# Editing a minibinder against a GNAT family N-acetyltransferase

Target, a GNAT family N-acetyltransferase: MAEPESCIRRHTALTSDLRSTITEVYAEVRADLLDHPNYRVDVFLERLDRHADEPGWAAVMAYTLEGAAIGYAYANTIGPDDRWWKRMTVPAAPRFTARDTVAVKEIGVTPAHRGVGLARRMHDALLDGRRERYATLMVNPAAGDGKVMRLYEGWGYREIGAVRPGAEAPWLVCMGRSVRMSDTFPLPGSEE

Starting 64-residue binder: MKFDDYIFALFMYNFEEYLDDKGKDMSEEDRKEIEKKLERFKKDYKKGTFNFKTFKEIWDYLKK

Folding the sequences together gives this model.
Amino acid sequence: MAEPESCIRRHTALTSDLRSTITEVYAEVRADLLDHPNYRVDVFLERLDRHADEPGWAAVMAYTLEGAAIGYAYANTIGPDDRWWKRMTVPAAPRFTARDTVAVKEIGVTPAHRGVGLARRMHDALLDGRRERYATLMVNPAAGDGKVMRLYEGWGYREIGAVRPGAEAPWLVCMGRSVRMSDTFPLPGSEE
Amino acid sequence: MKFDDYIFALFMYNFEEYLDDKGKDMSEEDRKEIEKKLERFKKDYKKGTFNFKTFKEIWDYLKK
Repeated sequence: MAEPESCIRRHTALTSDLRSTITEVYAEVRADLLDHPNYRVDVFLERLDRHADEPGWAAVMAYTLEGAAIGYAYANTIGPDDRWWKRMTVPAAPRFTARDTVAVKEIGVTPAHRGVGLARRMHDALLDGRRERYATLMVNPAAGDGKVMRLYEGWGYREIGAVRPGAEAPWLVCMGRSVRMSDTFPLPGSEE
Repeated sequence: MKFDDYIFALFMYNFEEYLDDKGKDMSEEDRKEIEKKLERFKKDYKKGTFNFKTFKEIWDYLKK
């Protein structure tokens, strides 16, 4: 069987070498936005460090066959009392919040390696073997002219809630799916 | 809504996560005071009143 053009590796601890590699990939992924407050490298590193201390944190790294890092994703476990749920303006149904859920918090692919399914491969590797019933992520519905949210819908995500960080802010959409695609996912708004 | 508005929304969402971490031992009363200042900060920031770029700068301002 032919090897894939890229290699994906899973990590459960943020070592200083991994941190440096993620930082380099992040800066390339967001190169056009690094002067914007939310995308500054120091702002990213602050949240990366906090997230890496959370229970169940795991990351995946994608590399070319030559060994260049070209993508990363990470997730951690969130419990029922997590701020992820408590900050929702349109709350998710209790079935999503009543048990541990995996929150996918970052997915990034360098521009030269986009459009070939790498983000989906990293996402699938990130969820592989997890014991949680559901996965969730937060999306800017305008990202990529709506293409990013449609991409997540194609991965099986459905809207389960929304957050508005201030009265004049636009809505961010919280999406969810079953961790294993063979498992049933409830319709939006269903309490079943 | 413009992309700039969504960047601001994401920035404030991520700052509220930072605030939750920095304020985890804070009394409910002190936390409510910080959140009031935060809501005013959000309005003033969109008007261009501040040029803060880091979460630490915002946090230091809110604590004053």

The binder initially laid helix 1 across a largely nonpolar target patch (M138, P141, V163, P165, P170, L172), a basic cluster (R50, H51, R83, R87) and the H36–R40 loop. Its helix 3 reached target R40 and V43, near acidic D42 and E46.

All structures and binding outcomes here were computed, not measured. Edited residues always belong to the binder.

## 1. A9→G, Y13→L, E17→D

A9 rested on target P165 and P170, Y13 covered target M138, V163 and L172, and E17 bonded to target R50 and H51. The candidate was predicted to lower affinity sharply. No reliable pose emerged, but all three side chains got smaller and may have fallen short of their partners.

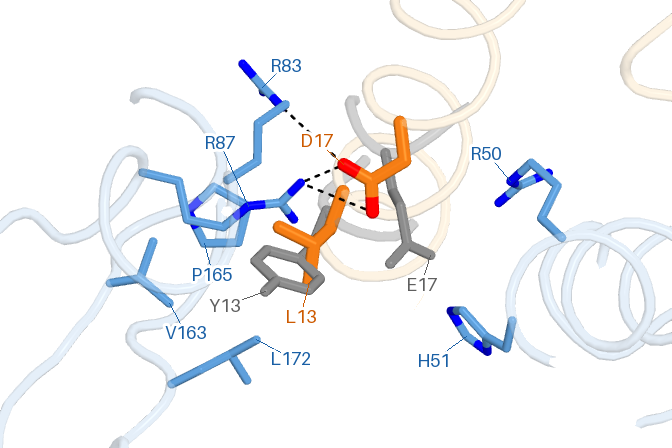
Y13→L and E17→D near target R50, H51, V163 and L172, with old side chains gray, new ones orange and target residues blue. These views use one predicted model apiece and draw its polar contacts as dashes; the text goes by what most predictions agree on, which may be fewer bonds.

## 2. F3→T, D5→W, Y18→D

F3 grazed target L33 and N140, D5 met target P170, and Y18 leaned on target E46. Relative to the running best, these edits greatly weakened the modelled association. The binder could not be placed with confidence, so repulsion between its D18 and target E46 is only a guess.

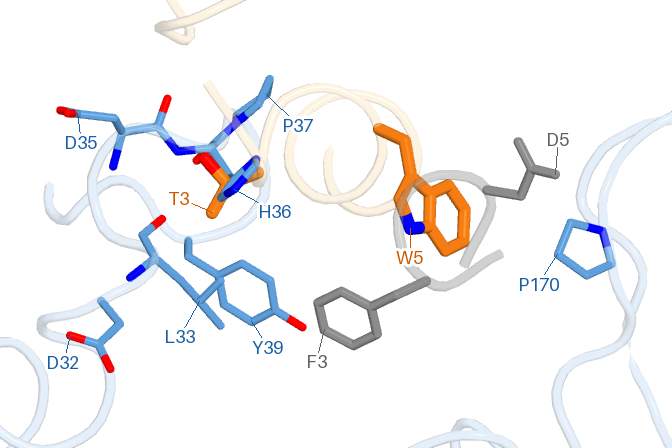
D5→W and F3→T, overlaid on the earlier pose, near target L33, H36 and P170.

## 3. I7→D, Y18→A, W59→F

I7 lay against target H36 and Y39, and Y18 against target E46, while W59 in helix 3 had no steady partner. This binder was predicted to bind more strongly than the running best, and replaced it.

The pose shifted. D7 hydrogen-bonded to target H36 and made a backbone hydrogen bond to target N38. A18 kept only marginal contact, while F59 settled onto target D42, V43 and E46. Aspartate plausibly suited the polar loop, and helix 3 may have taken over from Y18, though neither effect was isolated.

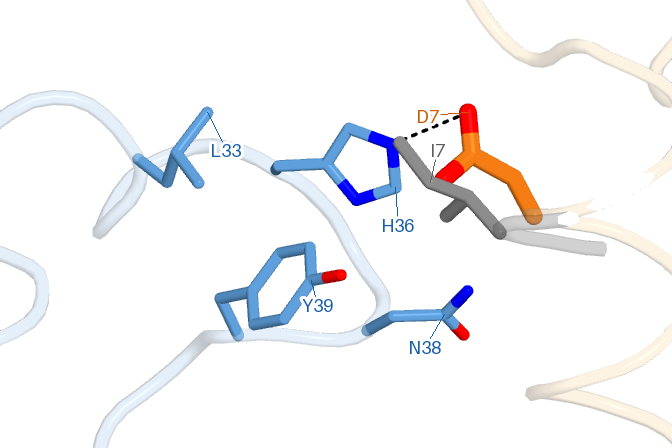
I7→D near target H36, N38 and Y39.

## 4. F3→M, E16→L

F3, in the N-terminal loop, now sat on target H36, and E16 in helix 1 skimmed target P165. The prediction was a much looser binder than the running best, without a dependable pose. Losing an aromatic ring against the histidine may have contributed.

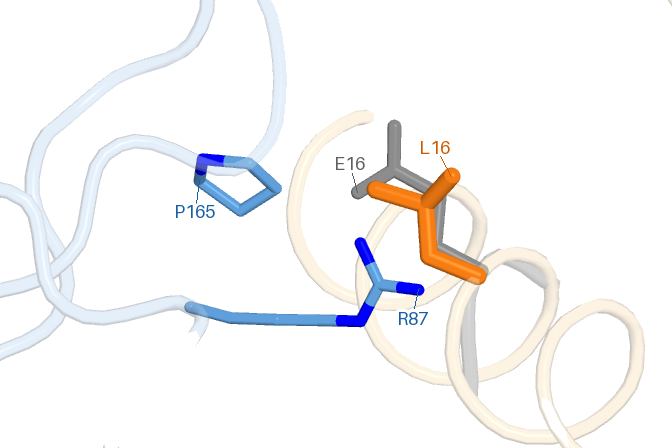
E16→L near target R87 and P165.

## 5. D7→V, E17→Y

D7 bonded to target H36 and N38. E17 formed salt bridges with target R50, R83 and R87 and a hydrogen bond with H51. The variant came out as strongly affinity-lowering in the prediction. Its placement was uncertain, but removing two well-partnered carboxylates from helix 1 was a likely cause.

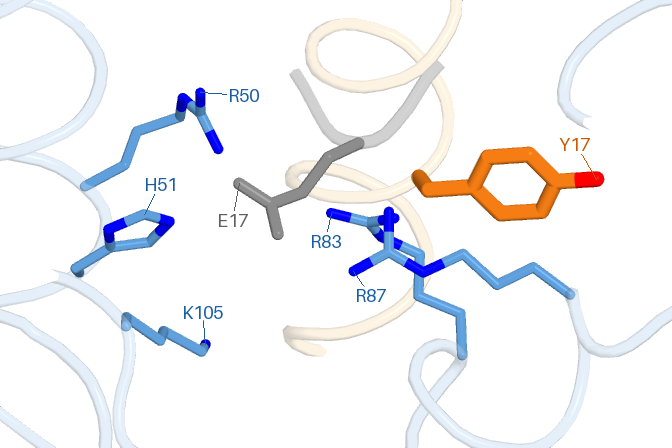
E17→Y, overlaid on the earlier pose, near target R50, H51, R83 and R87.

## 6. L10→Q, Y13→S, N14→Q

Along helix 1, L10 touched target N38 and Y39, Y13 covered the nonpolar patch and hydrogen-bonded to target R87, and N14 brushed target R47 and R50. Against the running best, the edits markedly weakened the computed association. No convincing pose remained, perhaps because serine was too small and polar to cover the patch.

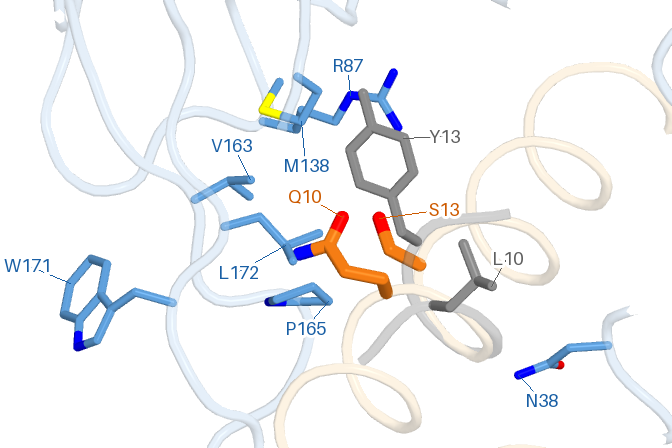
Y13→S and L10→Q, overlaid on the earlier pose, near target N38, M138, V163 and L172.

## 7. F8→Y, L10→I, E16→L, K56→F

F8 touched target A169, L10 met target N38 and Y39, and E16 grazed target P165. K56 in helix 3 had no lasting contact. The candidate was expected to bind more strongly than the running best, and all four edits were carried forward.

F56 now lay against target P37 and R40. Y8 kept target A169, I10 kept target N38, and L16 had no steady partner. Aromatic rings stack well on proline, making F56 a plausible contributor. The presence of E16→L here also cast suspicion on F3→M in candidate 4.

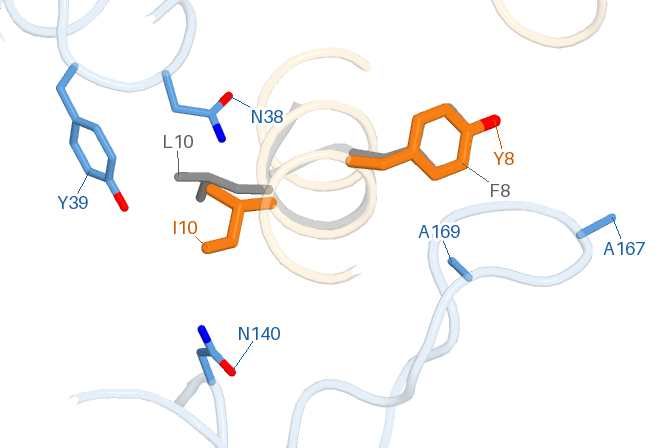
L10→I and F8→Y near target N38, Y39 and A169.

## 8. D5→P, A18→G, F55→Y

D5 contacted target P170, A18 just reached target E46 and R50, and F55 rested on target P37. The modelled outcome was a far looser binder than the running best, with no trustworthy pose. Proline and glycine both tend to destabilize helices, so helix 1 may have suffered.

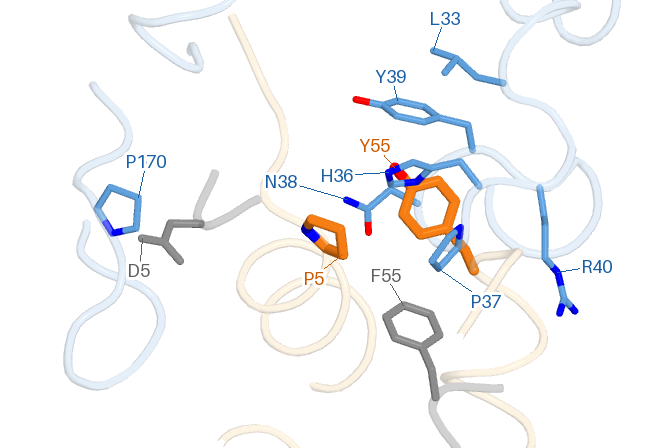
F55→Y and D5→P, overlaid on the earlier pose, near target P37, N38 and P170.

## 9. K22→N, F55→Y

K22 in helix 1 leaned on target E46, and F55 in helix 3 on target P37. The variant was predicted to roughly preserve affinity and was not kept. N22 hydrogen-bonded to target E46, and Y55 retained the proline contact. The added hydroxyl seemed tolerable, pointing to the helix 1 edits as candidate 8's problem.

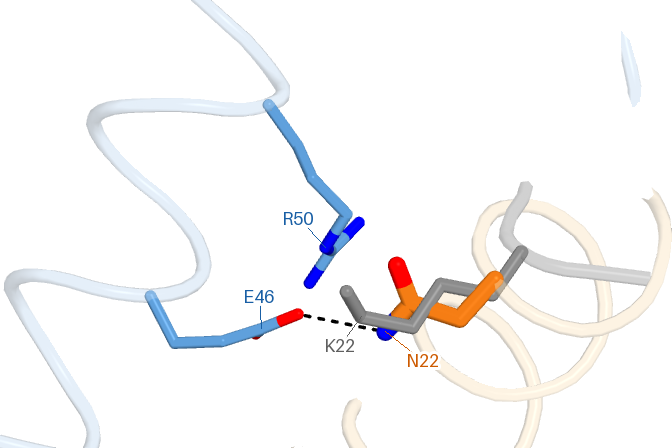
K22→N near target E46 and R50.

## 10. E17→M, A18→H, K22→M, K63→I

E17 bonded to target R50, H51 and R87. A18 and K22 bordered target E46, and K63 in helix 3 paired with target D42. Relative to the running best, the predicted association weakened greatly.

M17 lay against target R83 and R87, H18 hydrogen-bonded to target E46, I63 touched that same glutamate, and M22 lost contact. These interactions apparently could not replace the lost salt bridges.

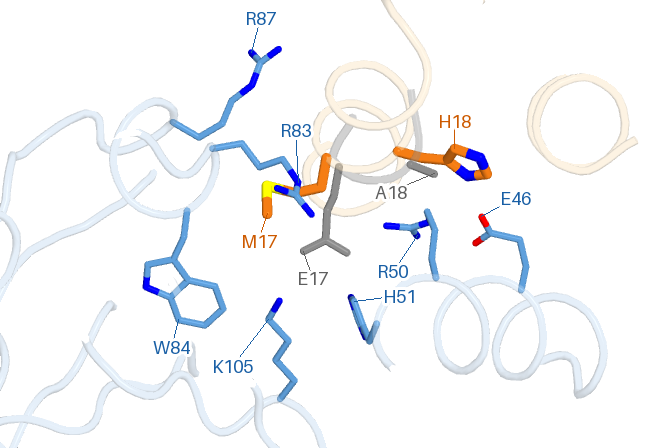
E17→M and A18→H near target E46, R50, R83 and R87.

## 11. Y6→D, F11→Y, Y13→F

Y6 in helix 1 nestled among target N140, P141, A142, P170 and L172. F11 grazed target N38, and Y13 spanned the nonpolar patch and target R87. This binder was computed to bind far more weakly than the running best.

D6 retained only target N140, whereas F13 kept the nonpolar contacts and Y11 stayed marginal. Binder E17 also lost target R87. Swapping a well-packed ring for a small charged group at position 6 looked like the main cost.

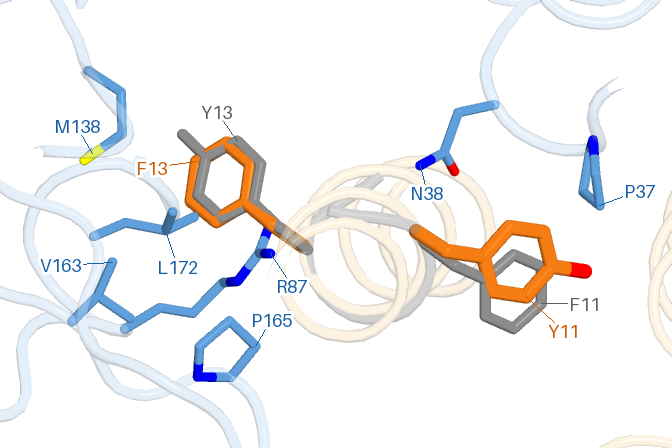
Y13→F and F11→Y near target N38, M138, V163 and L172.

## 12. F3→L, M12→I, A18→E

F3 covered target H36 and P37, M12 in helix 1 touched target P165, and A18 skimmed target E46 and R50. The prediction was much looser binding than for the running best.

L3 and I12 kept their partners, but E18 put a negative charge beside target E46. Salt bridges from binder E17 to target R87 and binder D21 to target R50 disappeared. Repulsion may have disturbed that network.

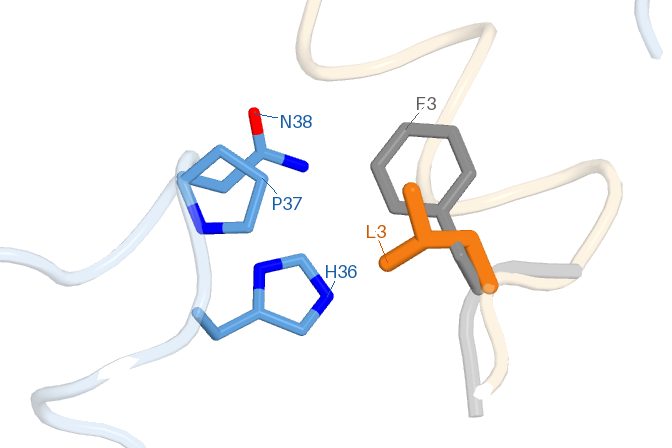
F3→L near target H36, P37 and N38.

## 13. F3→H, Y6→L, F11→L, F55→M

F3, F55 and, marginally, F11 lined the target's H36–N38 stretch, while Y6 sat between target P141 and P170. The variant was modelled as severely affinity-lowering, and its pose was unresolved. Losing broad aromatic packing, particularly from Y6, could explain this.

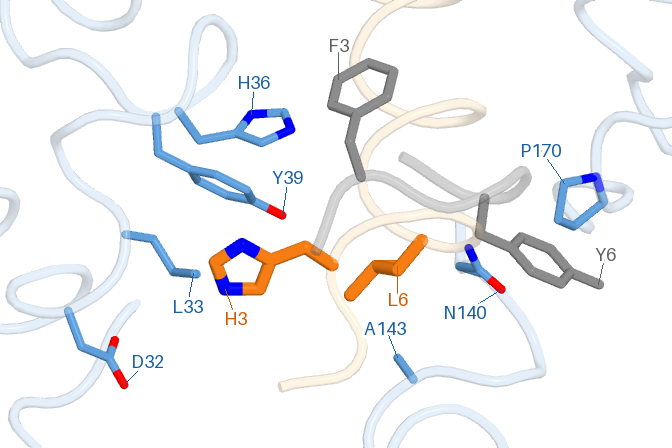
Y6→L and F3→H near target H36, N140 and P170.

## 14. F11→A, K37→L

F11 only brushed target N38, and binder K37 in helix 2 had no steady target contact. Relative to the running best, the pair strengthened the predicted association and was carried forward.

Neither new residue gained a partner. Elsewhere, binder M1, L16 and E17 gained packing against target P37, R87 and R83 respectively, while other contacts lapsed. The contacts did not clearly explain the gain, though alanine and leucine both favor helices and may have steadied the fold.

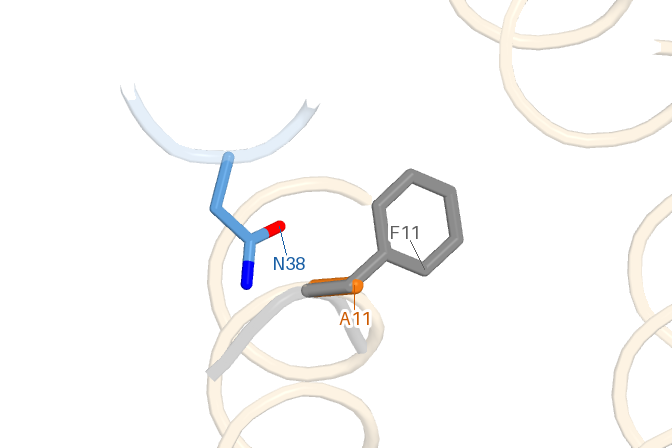
F11→A near target N38.

## 15. A9→F, A11→R, A18→M, F56→R

A9 fitted against target P165, P170 and L172, and F56 against target P37 and R40. A11 and A18 were peripheral. This binder was expected to bind far more weakly than the running best. With no reliable pose, the suspects were crowding by F9 and repulsion between binder R56 and target R40.

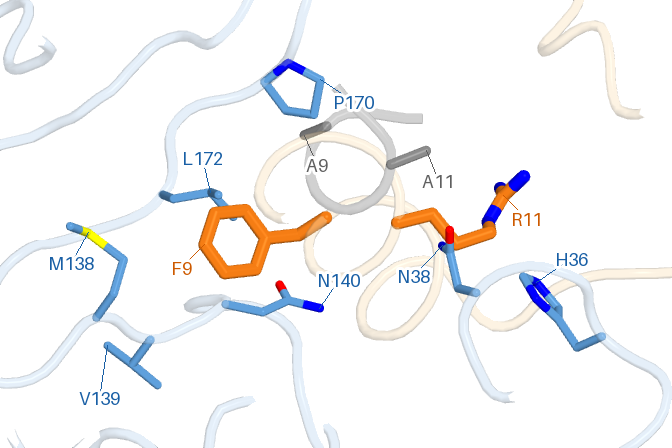
A9→F and A11→R, overlaid on the earlier pose, near target N38, P170 and L172.

## 16. E17→D, Y45→R

E17 bonded to target R50, H51 and R83, and Y45 in helix 2 to the backbone of target E168. The computed outcome was a looser binder than the running best.

R45 kept the backbone bond and added a salt bridge to target E168. D17 held target R50 and H51 but lost R83, and binder D21 lost its bridge to target R50. Aspartate was probably too short to span the cluster.

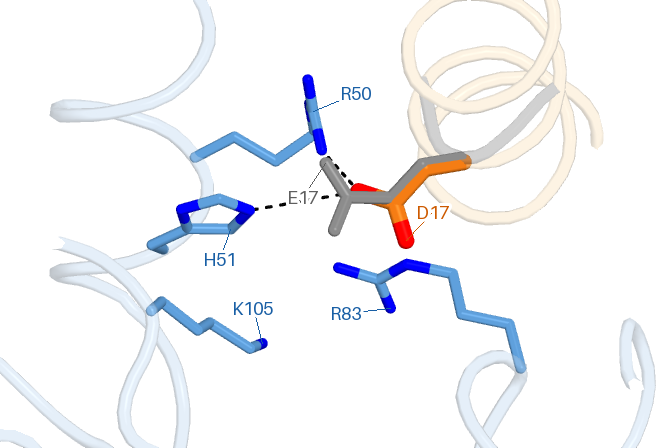
E17→D near target R50, H51 and R83.

## 17. E17→M, F55→L

E17 engaged the same basic cluster, and F55 touched target P37 and N38. The variant was predicted to lower affinity. M17 rested on target R83 and R87 without salt bridges, and L55 kept only target P37. As in candidate 10, nonpolar contact seemed a poor substitute for charge pairing.

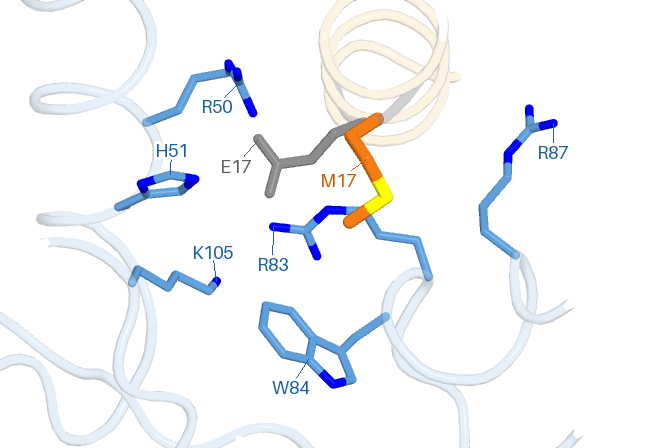
E17→M near target R50, H51, R83 and R87.

## 18. E17→I, A18→G

E17 linked target R50, H51 and R83, while A18 grazed target E46 and R50. Compared with the running best, these edits greatly weakened the modelled association. I17 scarcely reached target R50 and R87, and G18 only skimmed target R50. Glycine's flexibility may have compounded the lost charge.

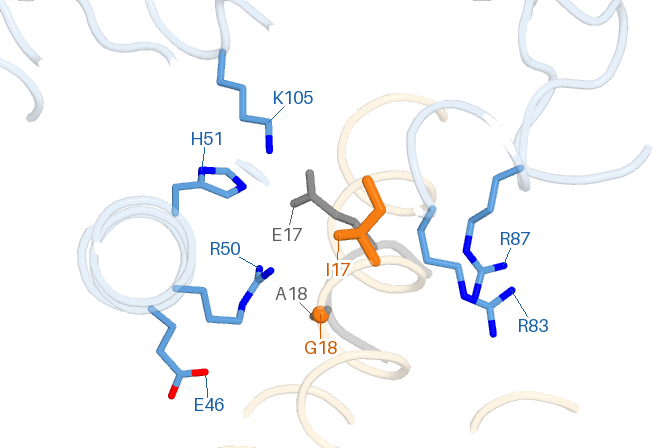
E17→I and A18→G near target E46, R50, H51 and R87.

## The overall best and what this target wants

Candidate 14 was the overall best, with a confidently modelled interface and far better predicted binding than the start. It carried I7→D, F8→Y, L10→I, F11→A, E16→L, Y18→A, K37→L, K56→F and W59→F.

Final binder: MKFDDYDYAIAMYNFLEALDDKGKDMSEEDRKEIEKLLERFKKDYKKGTFNFKTFFEIFDYLKK

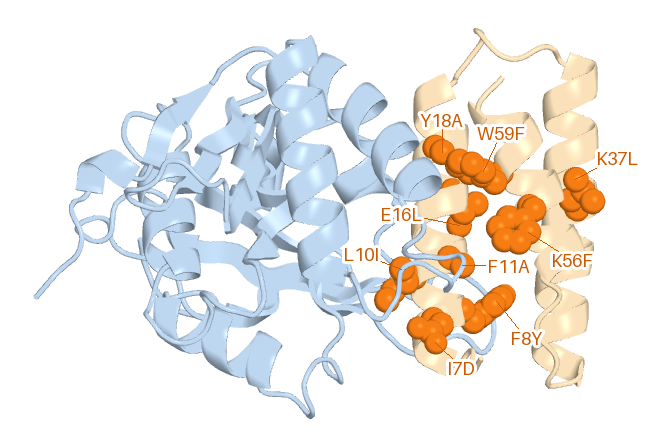
The final complex, with the target pale blue, the binder pale orange and side chains that differ from the start as orange spheres.

Edits always came in groups, so preferences at single positions are inferences. On binder helix 1, the predictions favored aromatic Y6 and Y13 over the target's nonpolar patch, with small A9 between them. They also favored D7 for hydrogen bonding to target H36, and glutamate at 17 for both charge and reach into the basic cluster, alongside binder D20 and D21. Phenylalanines at binder positions 3, 55 and 56 suited the loop around target P37, and binder F59 covered target D42, V43 and E46. Alanine sufficed at the binder's peripheral positions 11 and 18.

The predictions disfavored candidates that replaced binder F3, shrank Y6 or Y13, resized A9, or shortened or neutralized E17. They also went against those that put glycine or proline in helix 1, or a like charge beside target E46 or R40.